User: The target is subunit IIB of a PTS sugar transporter from Lactobacillales, possibly just one domain of it.

Target sequence: MKKILVMCGTGIATSTVVANRIKEYLNKQGLGNNVSISHASISEKMSSLDDYDIILSTTVVPAGIKDKVISAVPLLTGVNAEQVYQEIAKRVKEQ

Starting minibinder: SRLAVIDAALEILREMRELAKDMPDAQEIIAKAMQGLQEKKREIENGESKDPDKDRDRIRAIHLLILDNIDQFPDLFRHQRRKLLRTMAMQ

Folding the sequences together gives this model.
């Protein structure tokens, strides 16, 4: 079971859209039962990032965590979204 | 119309780009939002869009992305926030 976190600035709507799109993609790949997807604001989860296997953000993140976080921006814009979906699926399949 | 909503959002983003000219991470998100709207605009104008509800969903997702990032800098983008919310309500 892989734990996915989608972080947002303030909006439950952006993280909900992203979470739903990720779940839909993983279901089509046959991976939907291998994941748990949570969404929260950055401020709520900054101290808990190590609890998650895959971390995405819809907003700017502090420089100290950029290497831990995948941008969810393509999943909202529709531009280059497939690259992000494929990276998520790859990480879900690891170990 | 969907094109009018797109054009209004692009103008807001151009204003934001100027206000955030010294903020490279914000510039990147603004550019990606503009690219998404410009691609959808071209699809609609070229007759390549087949589902207006999916167009509205993509446009709304981009508005939500912009709003989420605006709210991290509320004093800088206060005017643009109001304009964006009005544009979203038109859809």
């Amino acid at each position: 079971m892989k734990k996915i976190l989608v972080m947002c600035g303030t909006g439950i709507a952006t993280s909900t859209v992203v979470a739903n799109r990720i779940k839909e993609y993983l279901n089509k790949q046959g991976l939907g039962n291998n994941v748990s997807i949570s969404h929260a604001s950055i401020s709520e989860k900054m101290s808990s990032l190590d609890d998650y296997d895959i971390i995405l953000s819809t907003t700017v993140v502090p420089a100290g965590i950029k290497d831990k976080v995948i941008s969810a921006v393509p999943l909202l814009t529709g531009v280059n979204a497939e690259q992000v979906y494929q990276e998520i699926a790859k990480r879900v399949k690891e170990q | 119309s969907r094109l009018a909503v797109i054009d209004a959002a692009l103008e807001i983003l151009r204003e934001m780009r100027e206000l955030a000219k010294d903020m490279p991470d914000a510039q990147e998100i603004i550019a990606k939002a503009m690219q998404g709207l410009q691609e959808k605009k071209r699809e609609i104008e070229n007759g390549e869009s087949k589902d207006p509800d999916k167009d509205r969903d993509r446009i709304r997702a981009i508005h939500l992305l912009i709003l989420d990032n605006i709210d991290q800098f509320p004093d800088l983008f206060r005017h643009q926030r109001r304009k964006l919310l009005r544009t979203m309500a038109m859809q």

What is the site like?

Reply: It includes the target's Cys8 to Thr14 segment, a loop carrying Thr58, Thr59 and Val60, and a largely nonpolar patch from Val73 to Val79. The binder faces it with helix 2, including positions 25 to 36, and helix 3, including 57 to 72. All structures and changes in binding described here are computed, not measured. Each mutant is compared with the template, the best design so far.

User: What do the binder substitutions D25L, A33T and D68S do?

Reply: Asp25 forms a salt bridge with target Lys66, Ala33 grazes target Thr77, and Asp68 hydrogen-bonds to target Thr14, Thr58 and the Gly9 to Gly11 backbone. Predicted binding is weaker. The salt bridge disappears and serine hardly reaches the aspartate's partners; either loss could be responsible.

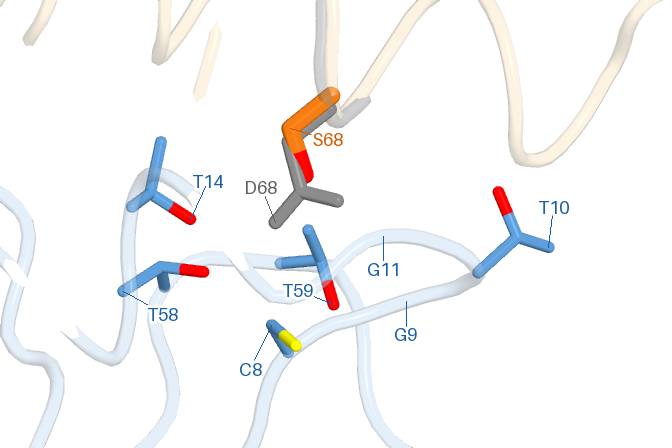
D68S is shown with the old side chain gray, the new one orange, and target residues including Gly9, Thr14 and Thr58 blue. Only one of the repeated predictions is pictured each time, with dashes for its possible hydrogen bonds; the text counts only contacts that most of the models share.

User: What about L65V, D68Q and Q72E?

Reply: Leu65 rests against target Val73 and Leu76, Asp68 holds its hydrogen-bond network, and Gln72 bonds to target Thr59. This mutant comes out far behind in the prediction. No reliable pose emerges, so contacts cannot explain why.

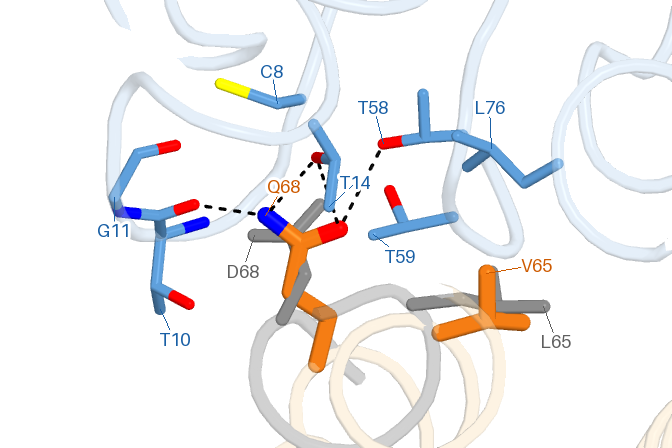
D68Q and L65V are shown with target Thr14, Thr58 and Leu76.

User: And D68E alone?

Reply: Besides its hydrogen bonds, Asp68 touches target Cys8 and Thr59. Predicted affinity is about the same, and the template stays. Glutamate retains bonds to target Gly9 and Thr14 while losing others, suggesting that a longer acid is tolerated.

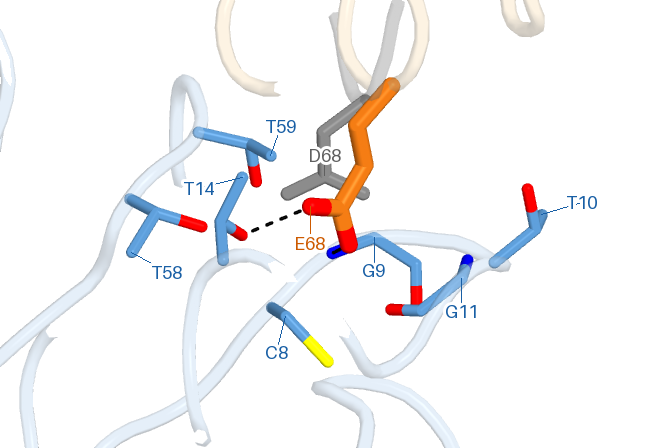
D68E is shown among target Cys8, Gly9 and Thr14.

User: How does A61L fare?

Reply: Ala61 touches target Leu76. The mutant is superior by the score and becomes the template. Leucine also reaches target Val17, probably covering more nonpolar surface, though neighboring binder contacts shift too.

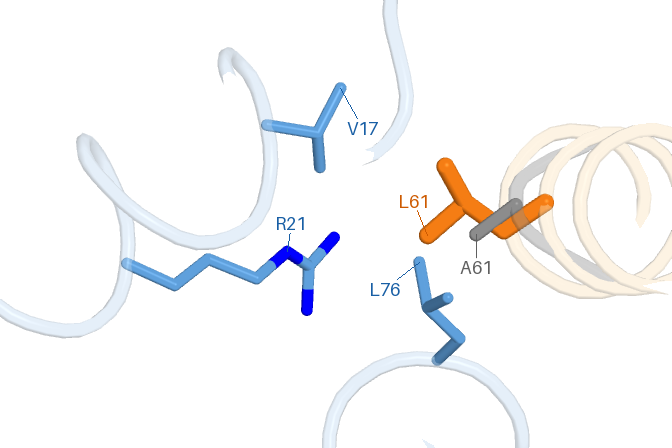
A61L is shown beside target Val17, Arg21 and Leu76.

User: What happens with G36A, N69L and Q72Y?

Reply: Gly36 brushes target Thr77 and Val79, Asn69 bonds to the backbone of target Thr58 and Val60, and Gln72 now only grazes target Thr59 and Val60. The calculation favors this mutant, so all three substitutions carry forward. Ala36 sits against target Thr77 and Tyr72 against target Ile42, Thr59 and Val60, while Leu69 makes little contact. Added packing may outweigh the lost hydrogen bonds, but no single substitution can be credited.

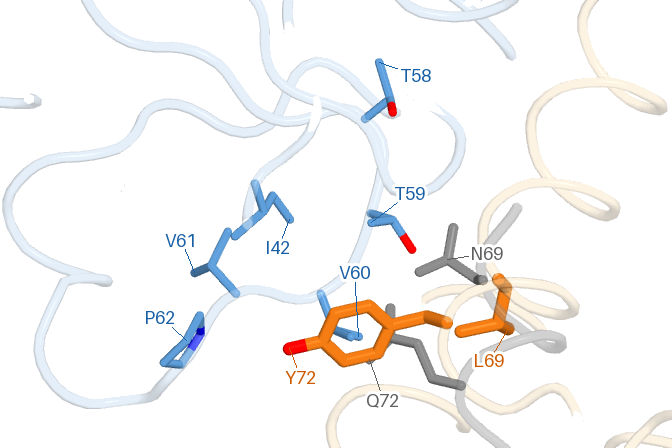
Q72Y and N69L are shown with target Ile42, Thr59 and Val60.

User: What does K32I do?

Reply: Lys32 lies against target Val73. Predicted affinity is much lower. Isoleucine keeps that contact and adds target Thr77, so its own contacts do not explain the drop. Its branched shape may disturb the fit nearby, where the binder's Arg58 and Leu61 change partners.

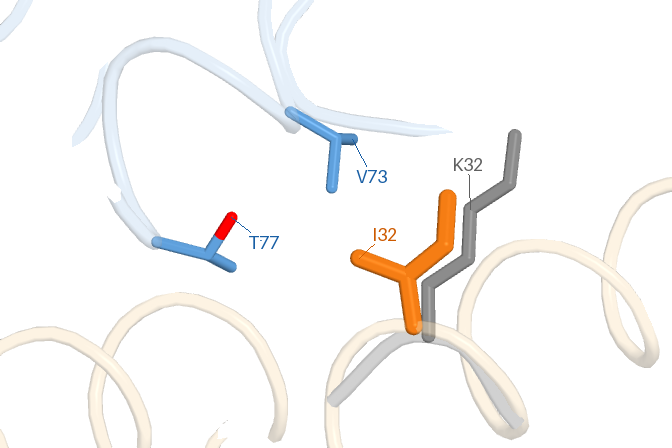
K32I is shown beside target Val73 and Thr77.

User: And D57E, L61S and Y72Q?

Reply: Asp57 has no stable partner, Leu61 now touches target Arg21 and Leu76, and Tyr72 covers target Ile42, Thr59 and Val60. The mutant comes out about level in the prediction and is not kept. Target Arg21 gains a salt bridge from Glu57 and a hydrogen bond from Ser61, perhaps offsetting reduced nonpolar packing.

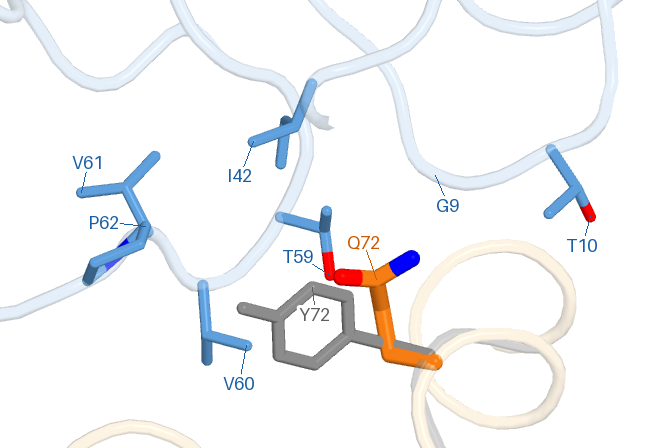
Y72Q is shown with target Gly9, Ile42, Thr59 and Val60.

User: How about D25N, R58Q and Y72K?

Reply: Asp25 pairs with target Lys66, Arg58 bonds to the backbone of target Leu75 and Leu76, and Tyr72 reaches target Ile42. The calculation strongly disfavors this mutant. Asn25 trades the salt bridge for a hydrogen bond, Gln58 still bonds to target backbone, and Lys72 misses target Ile42. Lost charge pairing and packing may both contribute.

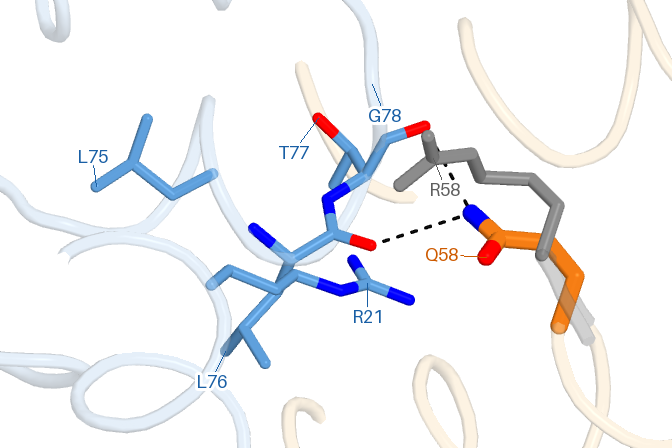
R58Q is shown with target Leu75, Leu76 and Thr77.

User: What comes of A36T, R58A and D68Q?

Reply: Ala36 and Arg58 both touch target Thr77, and Asp68 bonds to target Gly9 and Thr58. Predicted binding is weaker. Thr36 and Gln68 preserve those contacts, but Ala58 has no steady partner. Losing the arginine's reach or the charge at 68 could account for it.

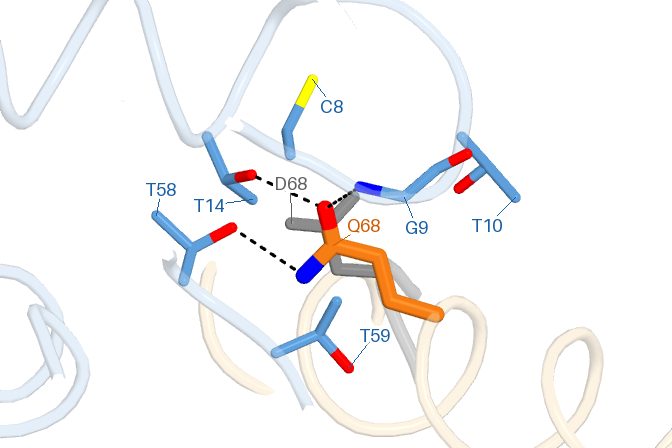
D68Q is shown among target Gly9, Thr14 and Thr58.

User: What about A36N, R58D and D71L?

Reply: Ala36 touches target Thr77, Arg58 grips target backbone despite the like charge of target Arg21 nearby, and Asp71 skims target Thr10. The mutant is inferior by the score. Asn36 adds a backbone bond to target Thr77 and Leu71 stays peripheral, while Asp58 disengages. Its opposite charge apparently cannot replace the arginine's contacts.

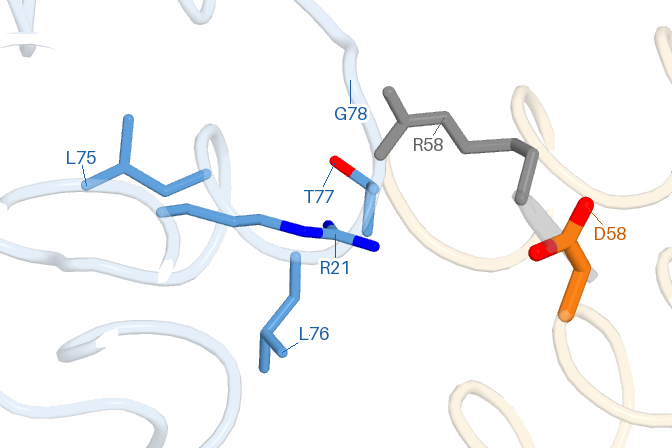
R58D is shown with target Arg21, Leu76 and Thr77.

User: And R58T, D68E and Y72F?

Reply: Arg58 bonds to target Leu75 and Leu76, Asp68 to target Gly9 and Thr58, and Tyr72 contacts target Ile42. This one comes out behind in the prediction. Glu68 keeps its bonds and adds target Thr14, but Thr58 scarcely reaches the target and Phe72 loses target Ile42, making those two the likelier causes.

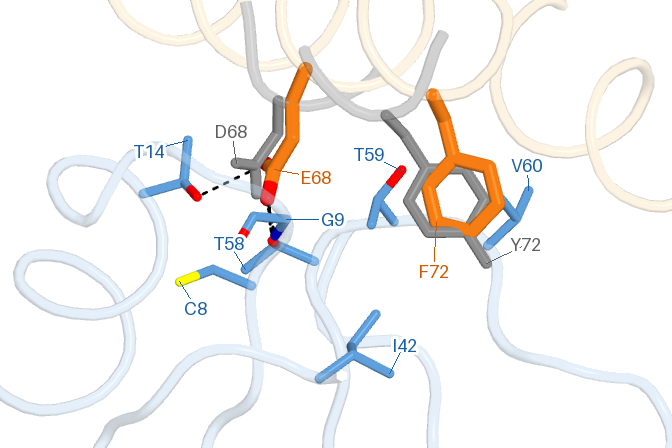
D68E and Y72F are shown with target Thr14, Ile42 and Thr59.

User: How do D25V, A36Q and L61M fare?

Reply: Asp25 pairs with target Lys66, Ala36 meets target Thr77, and Leu61 lies on target Arg21 and Leu76. Predicted affinity is far lower. The binder cannot be placed with confidence, leaving the cause unresolved.

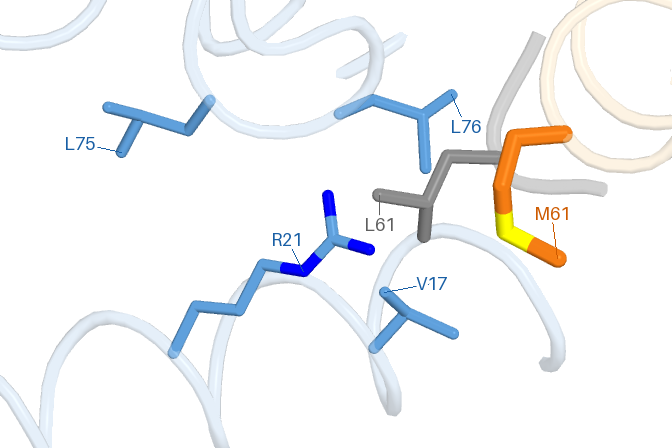
L61M is shown with target Val17, Arg21 and Leu76.

User: What do A36V, R58Y and L64T do?

Reply: Ala36 touches target Thr77, Arg58 spans target Leu75 to Gly78, and Leu64 contacts target Thr14 and Val17. The mutant is disfavored by the calculation. Val36 and Tyr58 engage only target Thr77, and Thr64 loses target Val17, so narrower contact at 58 and 64 may be the cost.

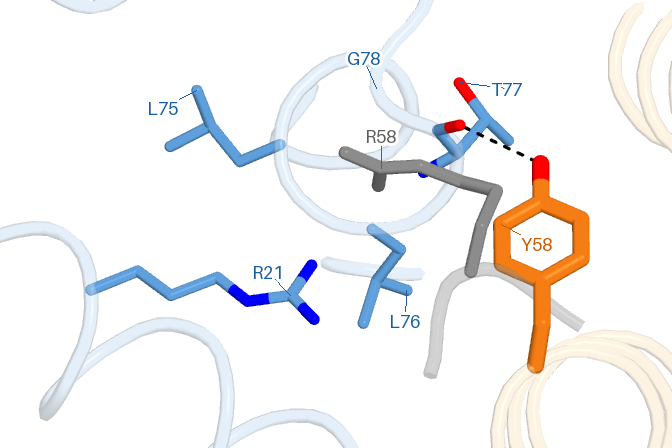
R58Y is shown beside target Leu76, Thr77 and Gly78.

User: What about K32S, L61I and D68E?

Reply: Lys32 touches target Val73, Leu61 meets target Arg21 and Leu76, and Asp68 bonds to target Gly9 and Thr58. Predicted binding is stronger, and this mutant becomes the template. Ser32 hydrogen-bonds to target Thr77, Ile61 nestles against target Val17 and Leu76, and Glu68 adds a bond to target Thr14. Since D68E alone is neutral on the starting design, the gain may depend on the other substitutions or the combination.

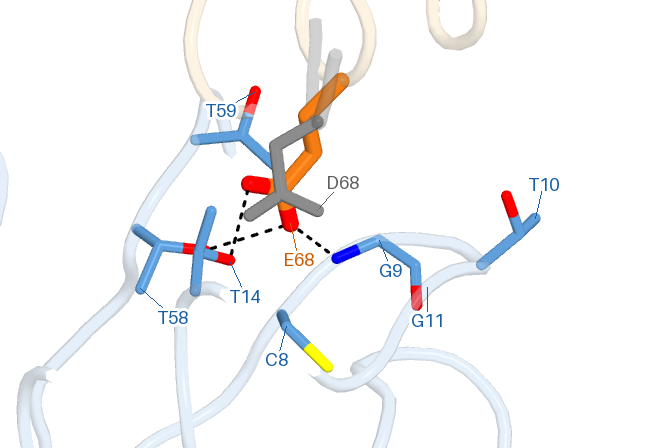
D68E is shown among target Gly9, Thr14 and Thr58.

User: And D25G, I61V and E68R?

Reply: Asp25 pairs with target Lys66, Ile61 touches target Val17 and Leu76, and Glu68 bonds to target Gly9, Thr14 and Thr58. The mutant is far inferior by the score. The salt bridge goes, valine misses target Val17, and Arg68 contacts target Thr10 instead. A positive side chain probably suits this pocket of hydrogen-bond donors poorly, though all three changes may matter.

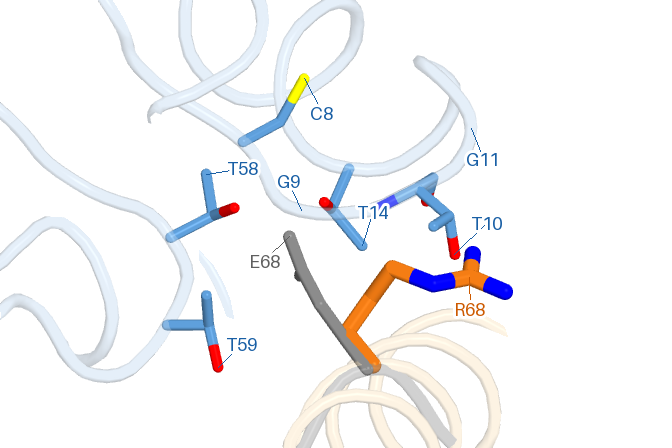
E68R is shown with target Gly9, Thr10 and Thr14.

User: What happens with A36W, I61D and E68L?

Reply: Ala36 meets target Thr77, Ile61 covers target Val17 and Leu76, and Glu68 occupies the pocket by target Cys8. Predicted binding is much weaker. Trp36 shifts to target Val79, Asp61 forms a salt bridge with target Arg21, and Leu68 only skims the pocket. The new charge pair seemingly cannot repay the lost hydrogen bonds and packing.

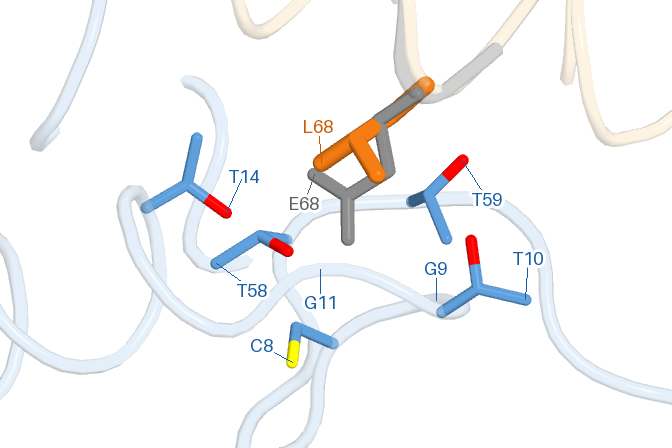
E68L is shown with target Cys8, Thr14 and Thr58.

User: Which design is best overall, and what does this target want from a binder?

Reply: The best carries K32S, G36A, A61I, D68E, N69L and Q72Y, and comes out far ahead of the start in the prediction, with a confidently modelled interface.

Its sequence: SRLAVIDAALEILREMRELAKDMPDAQEIIASAMQALQEKKREIENGESKDPDKDRDRIRIIHLLILELIDYFPDLFRHQRRKLLRTMAMQ

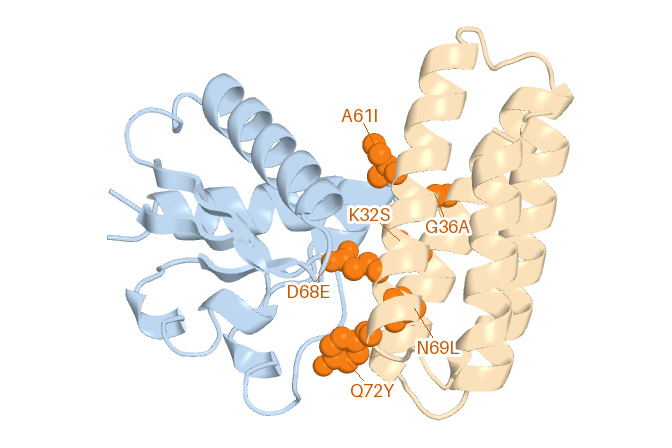
The final complex is shown with the target pale blue, the binder pale orange, and side chains that differ from the start as orange spheres.

The predictions favor aspartate or glutamate at binder position 68, accepting hydrogen bonds from the target's Gly9 backbone and nearby threonines. At 61 they favor leucine or isoleucine against target Leu76 and Val17, with A61L the only gain isolated to one substitution. They also favor keeping Arg58 against the target backbone around Thr77, and Asp25 paired with target Lys66.

Around these, the best design places small residues, Ser32 and Ala36, beside target Thr77. Its Ile29 and Leu65 cover target Val73, and its aromatic Tyr72 and Phe73 cover target Val60. A more polar combination of Glu57, Ser61 and Gln72 is tolerated on an earlier template.

The calculations argue directly against isoleucine at 32. With less certainty, because the substitutions come in groups, they argue against a neutral or positive residue at 68, replacing Arg58, or removing the acid at 25.